# Fitting a minibinder to a surface of TerB

The binder covers a patch of the Bacteroidales tellurite resistance protein TerB where two helical stretches are joined by a loop. Aromatic and aliphatic side chains lie there among polar and charged ones.

Target sequence: MIKQDFLLVQIEELAKKLAKLLKKKETPGSNTDTLADDCYKDIHLSLQEVQNATAEELTEKVPDWELLELLVKLMLADDRINTDRQQIEKAQQLLYFVQERDRTYSFDRIALAESIRSLLTE

Starting minibinder: ESLFMMFLRNFIRAAEDGEVTLSDVREMKAIVEKLEREDPAYLNITPEARRRFDAIVEKYEAQQ

Predicted structure:
């Protein structure tokens, strides 16, 4: 197994944890903080590091665009982040970086852009 | 420039190069139509991008 195979496993496992987080959020009154913290730990970050870092610093810590896109999804799903306009703007900045690194079109990415637009216009 | 316009520009280039499917064109058309109704300022499409996109839609739908 080479590093690319390990990275693909990391991406798949993080995507599964994020899917579980999103499903748990559908339950009223559920707390997803612990699961979000586990997601950040998988990419060697903490909530505090995500909140305090610039978008540029986060792209240096998470240089793989697939993991970075998952980080954007996680930030938008985490109520500790997605209720702070500055953090939503940081997520938008990260999505610009993802778009620069992967110039193919992606309807999943457009859905993220729509989520950000909606949050920023309220 | 909005993230959507960056994505739309990439889509237009891919479609002009023949790298998209009819299904992709239909999905993008629906998204553009929705944004035109709900948030035209966010869409902020240039006249040139609009002409290119409309030509793509017409071309792909005529092949049905």
């Amino acid at each position: 197994m080479i590093k690319q195979d390990f990275l693909l496993v990391q991406i798949e496992e993080l995507a599964k944890k994020l899917a579980k987080l999103l499903k748990k959020k559908e339950t009223p009154g559920s707390n997803t903080d612990t699961l979000a913290d586990d997601c950040y730990k998988d990419i060697h970050l903490s909530l505090q590091e995500v909140q305090n870092a610039t978008a540029e610093e986060l792209t240096e810590k998470v240089p793989d665009w697939e993991l970075l896109e998952l980080l954007v999804k996680l930030m938008l799903a985490d109520d500790r982040i997605n209720t702070d306009r500055q953090q939503i703007e940081k997520a938008q900045q990260l999505l610009y970086f993802v778009q620069e690194r992967d110039r193919t079109y992606s309807f999943d990415r457009i859905a993220l852009a729509e989520s950000i637009r909606s949050l920023l216009t309220e | 420039e909005s993230l959507f316009m960056m994505f739309l520009r990439n889509f237009i280039r891919a479609a002009e190069d023949g790298e998209v499917t009819l299904s992709d064109v239909r999905e993008m058309k629906a998204i553009v139509e929705k944004l035109e109704r709900e948030d035209p300022a966010y869409l902020n499409i240039t006249p040139e991008a609009r002409r290119r996109f409309d030509a793509i839609v017409e071309k792909y739908e005529a092949q049905q």

Binder positions run from 1 to 64, and every residue numbered above 90 belongs to the target. At the start, binder helix 1 lies against target L95, Y96, Q99, I110 and A113 and reaches Y105 in the loop. Binder helix 2 covers target F107 and I110, and the loop after it meets target R117.

All structures and binding changes here are computational predictions, unconfirmed by measurement. Each mutant is made from the running best and compared with it.

## 1. F4L+V20L

Binder F4, in helix 1, rests on target I110, and the loop residue V20 on target Y105. What happens if both become leucine?

Result: The pair is predicted to be harmless but no improvement, so the starting design stays. L20 still meets Y105, while the smaller L4 only grazes I110. Binder D24 also loses its hydrogen bond to Y105, and the contacts leave unclear why these losses cost so little.

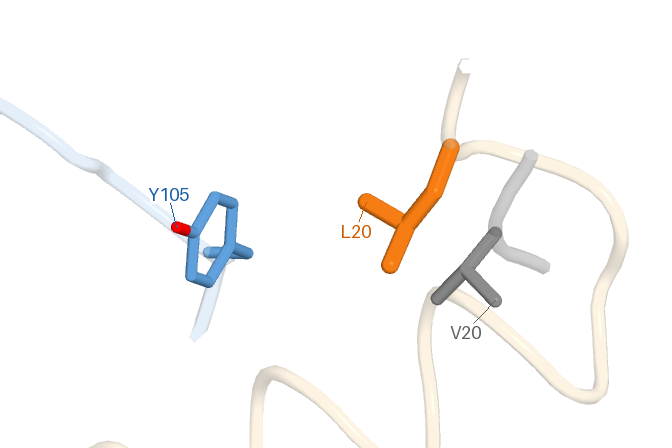
V20L beside target Y105, with the old side chain gray, the new one orange and the target blue. Here and below, any dashes link polar atoms that lie close in one sampled model; the text goes by what most predictions agree on, which may be fewer bonds.

## 2. E27R

E27, in binder helix 2, leans on target F107. What does reversing its charge do?

Result: E27R is expected to enhance affinity and joins the running best. R27 touches the same ring. Arginine's flat, positive end may suit an aromatic neighbour better than a carboxylate does.

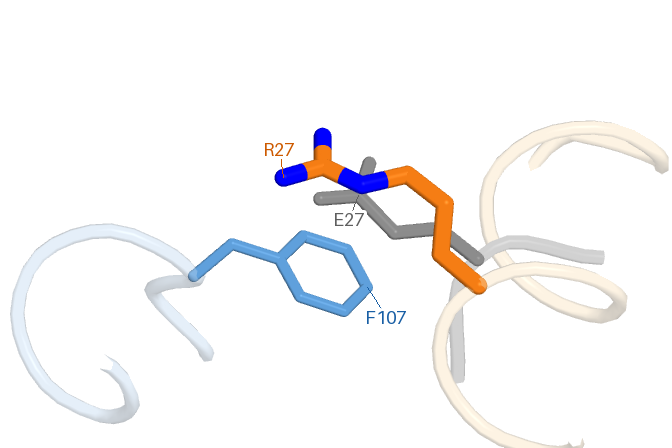
E27R next to target F107.

## 3. F7Y+E38D+D39E

In helix 1, binder F7 now sits among target Q99, R109, I110 and A113. E38 has no lasting target contact, and loop residue D39 forms a salt bridge with target R117. How do three conservative mutations fare?

Result: They are predicted to be very harmful and are dropped. No reliable bound arrangement emerges. The added hydroxyl might crowd position 7, but its effect is not isolated.

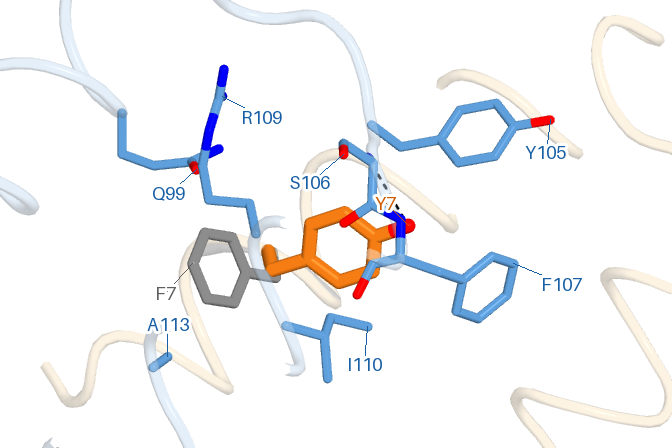
F7Y among target Q99, Y105, S106, F107, R109, I110 and A113.

## 4. E19W+R27W+Y42A

Binder loop residue E19 brushes target Y105, R27 lies on F107, and loop residue Y42 rests against R117. What if the first two become tryptophan and the third alanine?

Result: A large loss of affinity is expected, and the running best stands. The binder cannot be placed with confidence. Bulky indoles or the loss of the ring against R117 could be responsible.

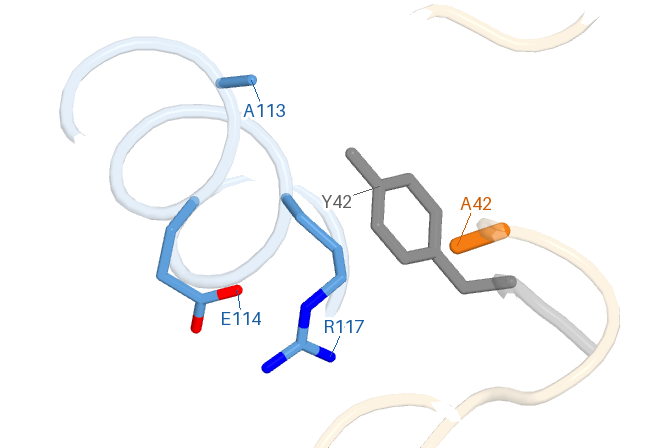
Y42A near target A113, E114 and R117.

## 5. E19K+L35A

Binder E19 just reaches target Y105, and L35 in helix 2 just reaches E114. What follows from a charge reversal at one and a shorter side chain at the other?

Result: This mutant is expected to hurt and is set aside. K19 still skims Y105, while A35 has no consistent contact. Such small contact changes do not readily explain the outcome.

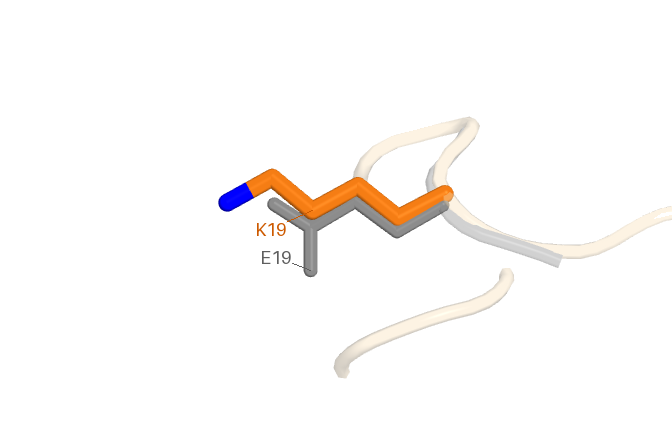
E19K, with no target residue close enough to draw.

## 6. F7Y+D39Q+Y42Q

Binder F7 nestles between target Q99 and I110, while D39 and Y42 both engage R117. How does tyrosine at 7 combine with glutamines in the loop?

Result: The combination is predicted to be strongly harmful and is discarded. It yields no dependable complex. Both mutants containing F7Y fare badly so far, but both also change D39, so the cause stays open.

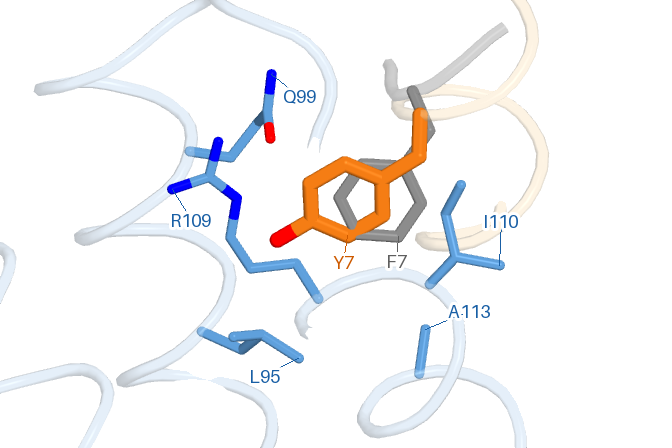
F7Y with target L95, Q99, R109, I110 and A113.

## 7. L3E+F7L+N10Y

Along binder helix 1, L3 touches target L95, Y96 and A113, F7 also reaches A113, and N10 hydrogen-bonds to the backbone of R103. What does replacing all three do?

Result: It is expected to reduce affinity sharply, and nothing is kept. E3 touches only Q92, L7 loses A113, and Y10 lies along R103, T104 and Y105 without the hydrogen bond. Putting a charge at a hydrophobic contact is plausibly part of the cost.

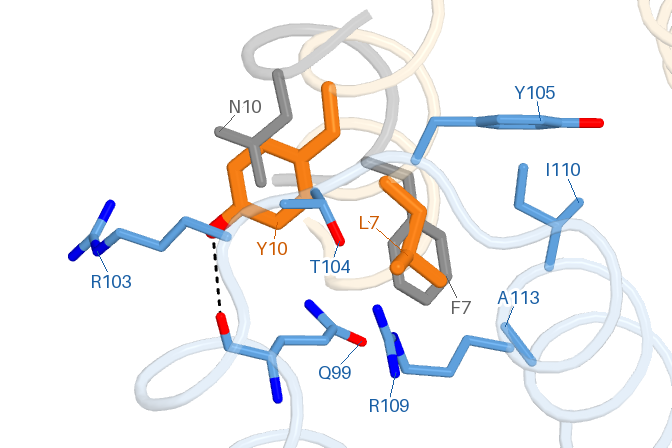
F7L and N10Y with target Q99, R103, T104, Y105, R109, I110 and A113.

## 8. L3D+R13K+A14R

Binder L3 lies against target L95, Y96 and A113. Further along helix 1, R13 is near the similarly charged R103, and A14 touches Y105. How do aspartate, lysine and arginine fare here?

Result: The trio is expected to hurt badly and is rejected. No convincing binding geometry is found. Aspartate probably suits the nonpolar site poorly, and arginine may be too large beside Y105.

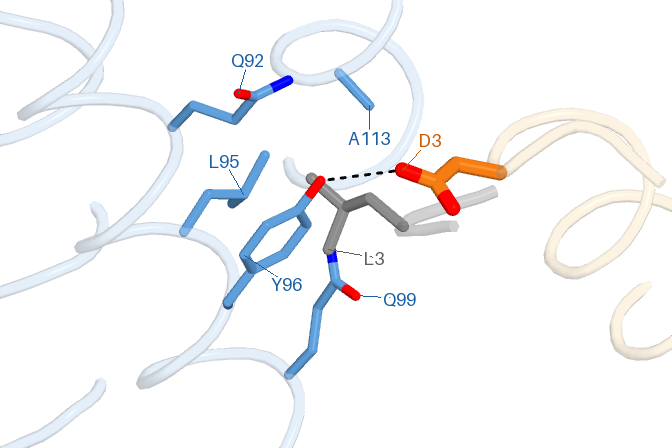
L3D with target Q92, L95, Y96, Q99 and A113.

## 9. F7V+R9Q+D24M

Binder F7 spans target Q99 to A113, while R9 has no regular partner. In helix 2, D24 hydrogen-bonds to target Y105 and touches F107. What comes of shrinking F7 and removing both charges?

Result: These mutations are predicted to be very harmful and are left behind. V7 meets Y105, R109 and I110 but misses Q99 and A113. M24 touches both target rings without the hydrogen bond. Either loss could matter.

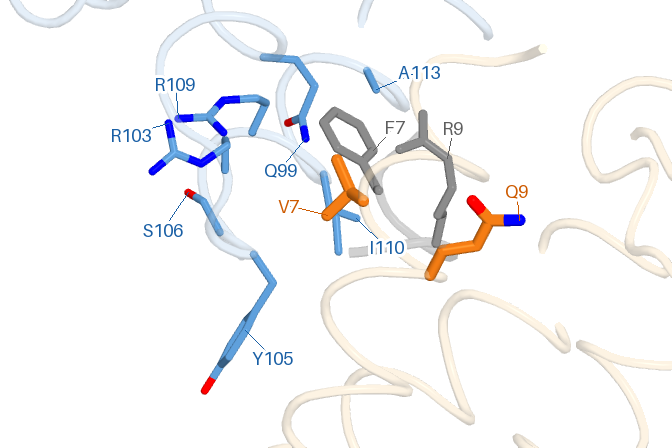
F7V and R9Q with target Q99, R103, Y105, S106, R109, I110 and A113.

## 10. M6Y+I31F

Binder M6, in helix 1, contacts target Y96 and Q99, and I31, in helix 2, contacts F107 and I110. What if both become aromatic?

Result: The change is expected to reduce affinity greatly, so M6 and I31 stay. Y6 loses Y96, while F31 keeps the same partners. Rigid rings may fit these spaces less well than aliphatic chains.

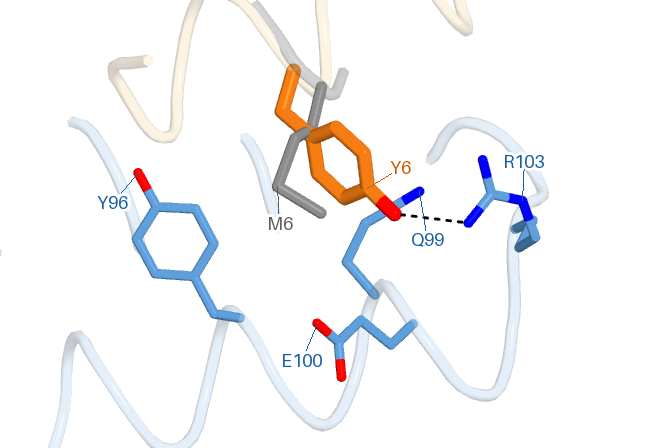
M6Y near target Y96, Q99, E100 and R103.

## 11. L3V+R27M+L35N

Binder L3 sits on target L95, Y96 and A113, R27 on F107, and L35 at the edge of E114. What is the effect of valine, methionine and asparagine in their places?

Result: Severe harm is predicted, and the running best is unchanged. The binder's position becomes uncertain. Valine may have too little reach and methionine lacks arginine's charge, though neither is tested alone.

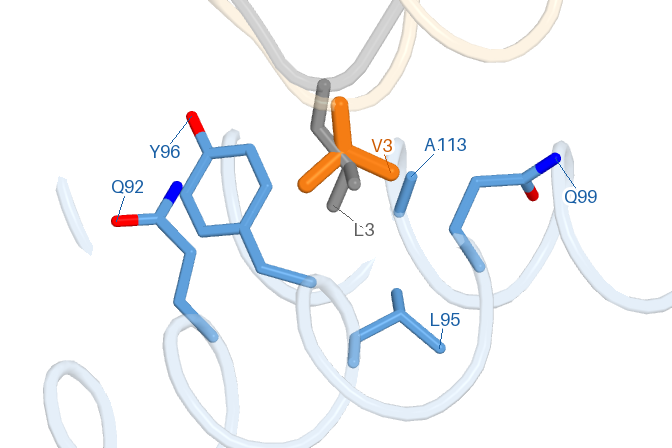
L3V with target Q92, L95, Y96, Q99 and A113.

## 12. E19I+D24E

Binder E19 grazes target Y105, and D24 hydrogen-bonds to it. What happens when the first turns hydrophobic and the second grows by one carbon?

Result: The pair is expected to hurt considerably and is not adopted. I19 loses touch with the target, but E24 keeps the hydrogen bond. Binder E1 loses its backbone hydrogen bond with Y96 and I31 leaves F107, so the longer acid may shift how the binder sits.

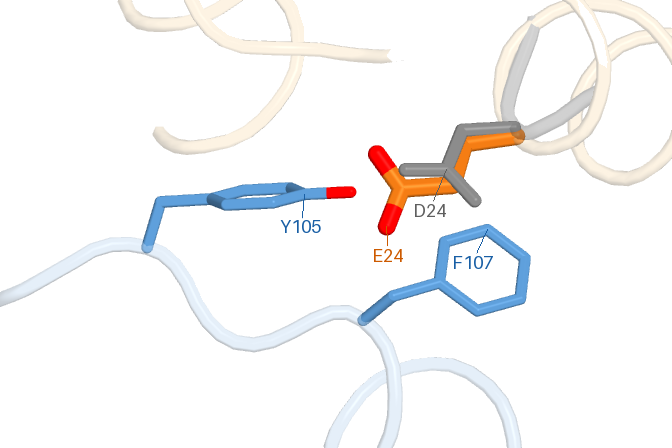
D24E with target Y105 and F107, the old binder overlaid on the new pose.

## 13. L35K

Binder L35 makes only glancing contact with target E114. What does a lysine do there?

Result: L35K is predicted to be harmless, with no clear gain, and is not carried forward. K35 forms a salt bridge with E114 but also approaches target R117. Attraction and repulsion may roughly cancel.

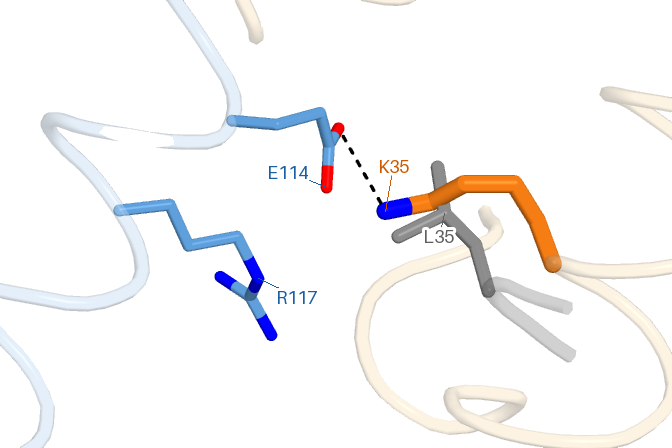
L35K with target E114 and R117.

## 14. D24M

Binder D24 hydrogen-bonds to target Y105 and lies against F107. How does methionine fare as the only mutation?

Result: On its own, D24M is expected to reduce affinity steeply, so D24 remains. No trustworthy complex is obtained. Methionine cannot replace a carboxylate as a strong hydrogen-bond acceptor, which suggests that this polar contact helps position the binder.

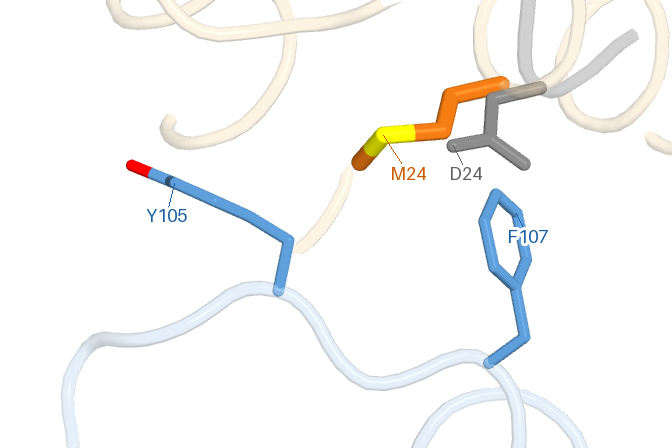
D24M beside target Y105 and F107.

## 15. D24M+K34Y+D39Q

Binder D24 bonds to target Y105, K34 in helix 2 now has no stable partner, and D39 pairs with R117. What if all three lose their charge?

Result: This mutant is also predicted to be very harmful and is dropped. Its bound arrangement is unresolved. D24M alone could account for that, so little is learned about the other two.

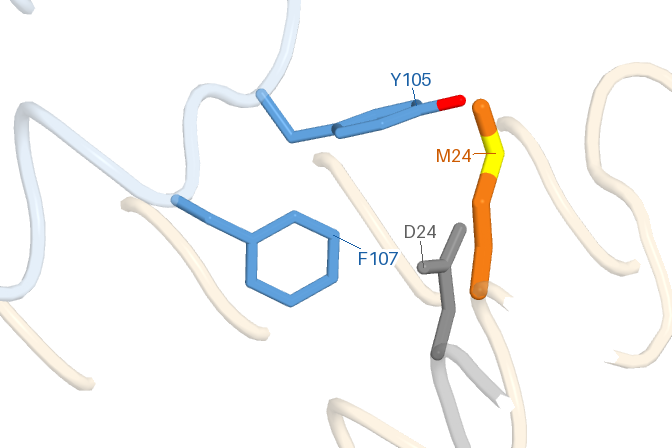
D24M in the triple mutant, with target Y105 and F107.

## 16. L3I+L35I

Binder L3 contacts target L95, Y96 and A113, while L35 skims E114. What does exchanging both leucines for isoleucine do?

Result: The exchange is predicted to be helpful, and both mutations enter the running best. I3 keeps L95 and Y96, loses A113 and adds a backbone hydrogen bond with Y96. I35 rests on R117, although binder D39 loses its salt bridge there. Binder F4, F11 and I31 gain contacts with A113, I110 and E114 respectively, hinting at a better overall fit that neither mutation can claim alone.

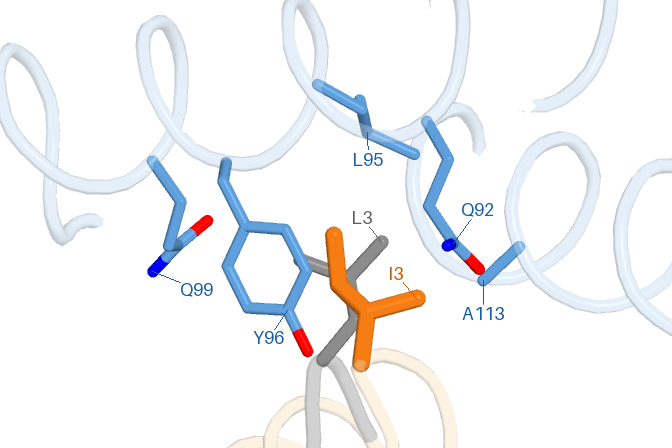
L3I with target Q92, L95, Y96, Q99 and A113.

## 17. I35K

Binder I35 now lies against target R117. How does lysine compare with it?

Result: I35K is expected to hurt, so isoleucine stays. K35 again pairs with E114 close to the positive R117, and binder I3 loses its backbone hydrogen bond. As in mutant 13, the charges may offset each other, but this time useful packing is apparently given up.

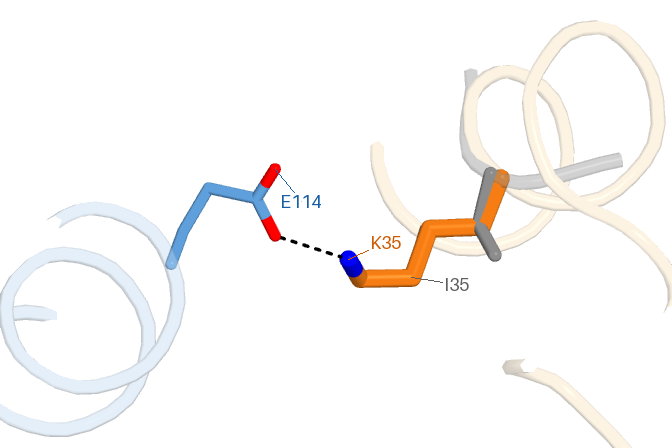
I35K with target E114, the old binder overlaid on the new pose.

## 18. F11Q+A14I

In binder helix 1, F11 touches target Y105 and I110, and A14 touches Y105. What if the ring becomes an amide and the alanine grows?

Result: A major drop in affinity is expected, and neither mutation is kept. Both new residues retain the old partners, and Q11 adds F107, but binder F7 and M28 come off I110. Lost aromatic surface or crowding at position 14 may disturb the fit.

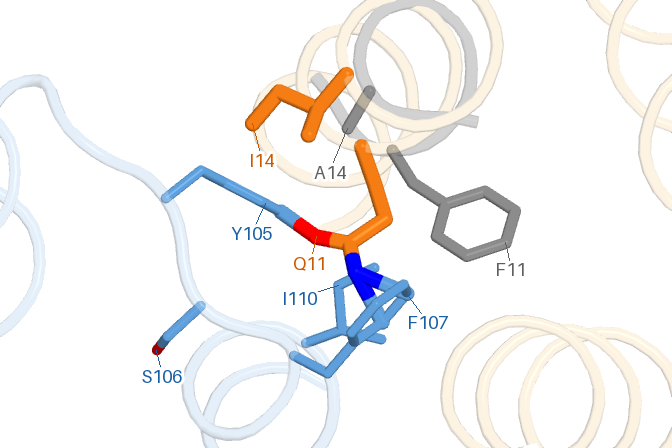
F11Q and A14I with target Y105, S106, F107 and I110.

## 19. I3L+F7Q+Y42R

Binder I3 sits on target L95 and Y96, F7 among L95, Q99, R109, I110 and A113, and Y42 on R117. What happens when leucine returns and the two rings give way to glutamine and arginine?

Result: Together they are expected to enhance affinity greatly, and this becomes the running best. L3 adds contacts with Q99 and A113 and makes backbone hydrogen bonds with Y96 and Q99. Q7 hydrogen-bonds to Q99 and the backbone of S106 while touching Y105 and I110. R42 forms a salt bridge with E114 and stays against R117 despite their like charges. Binder N10 also regains its bond to the R103 backbone. The new polar pairings probably contribute, though no single mutation is isolated.

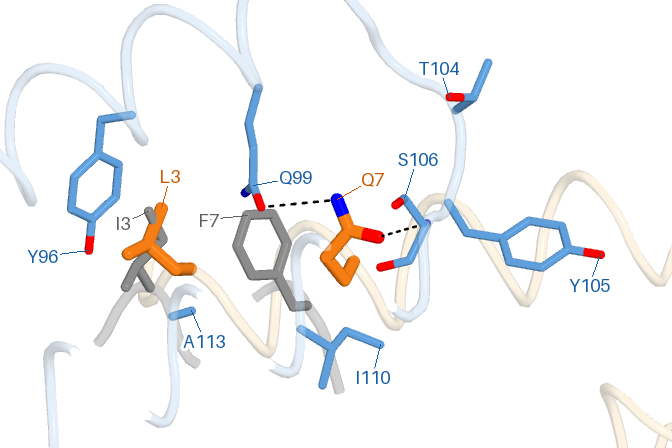
F7Q and I3L with target Y96, Q99, T104, Y105, S106, I110 and A113.

## What does this target want from a binder?

The overall best is mutant 19, which carries F7Q+E27R+L35I+Y42R relative to the start. It is predicted to bind far better than the starting design, with a confidently modelled interface.

Final sequence: ESLFMMQLRNFIRAAEDGEVTLSDVRRMKAIVEKIEREDPARLNITPEARRRFDAIVEKYEAQQ

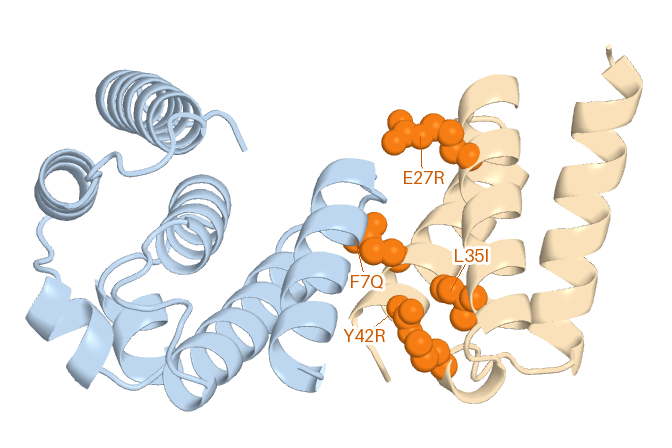
The final complex, with the target pale blue, the binder pale orange and the side chains that differ from the start as orange spheres.

The predictions favor hydrophobic cover interspersed with well-placed polar groups. Leucine or isoleucine at binder position 3 and methionine at 6 suit the region around target L95 and Y96. Binder F4, F11, A14, V20, M28 and I31 cover target Y105, F107 and I110, and arginine at 27 is favored over glutamate beside F107.

Among polar contacts, the clearest case is aspartate at binder position 24, bonded to target Y105. The best model also has amides at 7 and 10 bonding to the backbone of the target loop, and arginine at 42 paired with target E114. Support for Q7, I35 and R42 comes from combined mutations, although I35 is also favored directly over lysine.

The predictions argue against methionine at 24, and show no benefit from a lysine at 35, whose salt bridge brings it near target R117. More tentatively, since these came with other mutations, they disfavor acids or valine at 3; tyrosine, leucine or valine at 7; rings at 6 and 31; glutamine at 11; bulk at 14; and a longer acid at 24.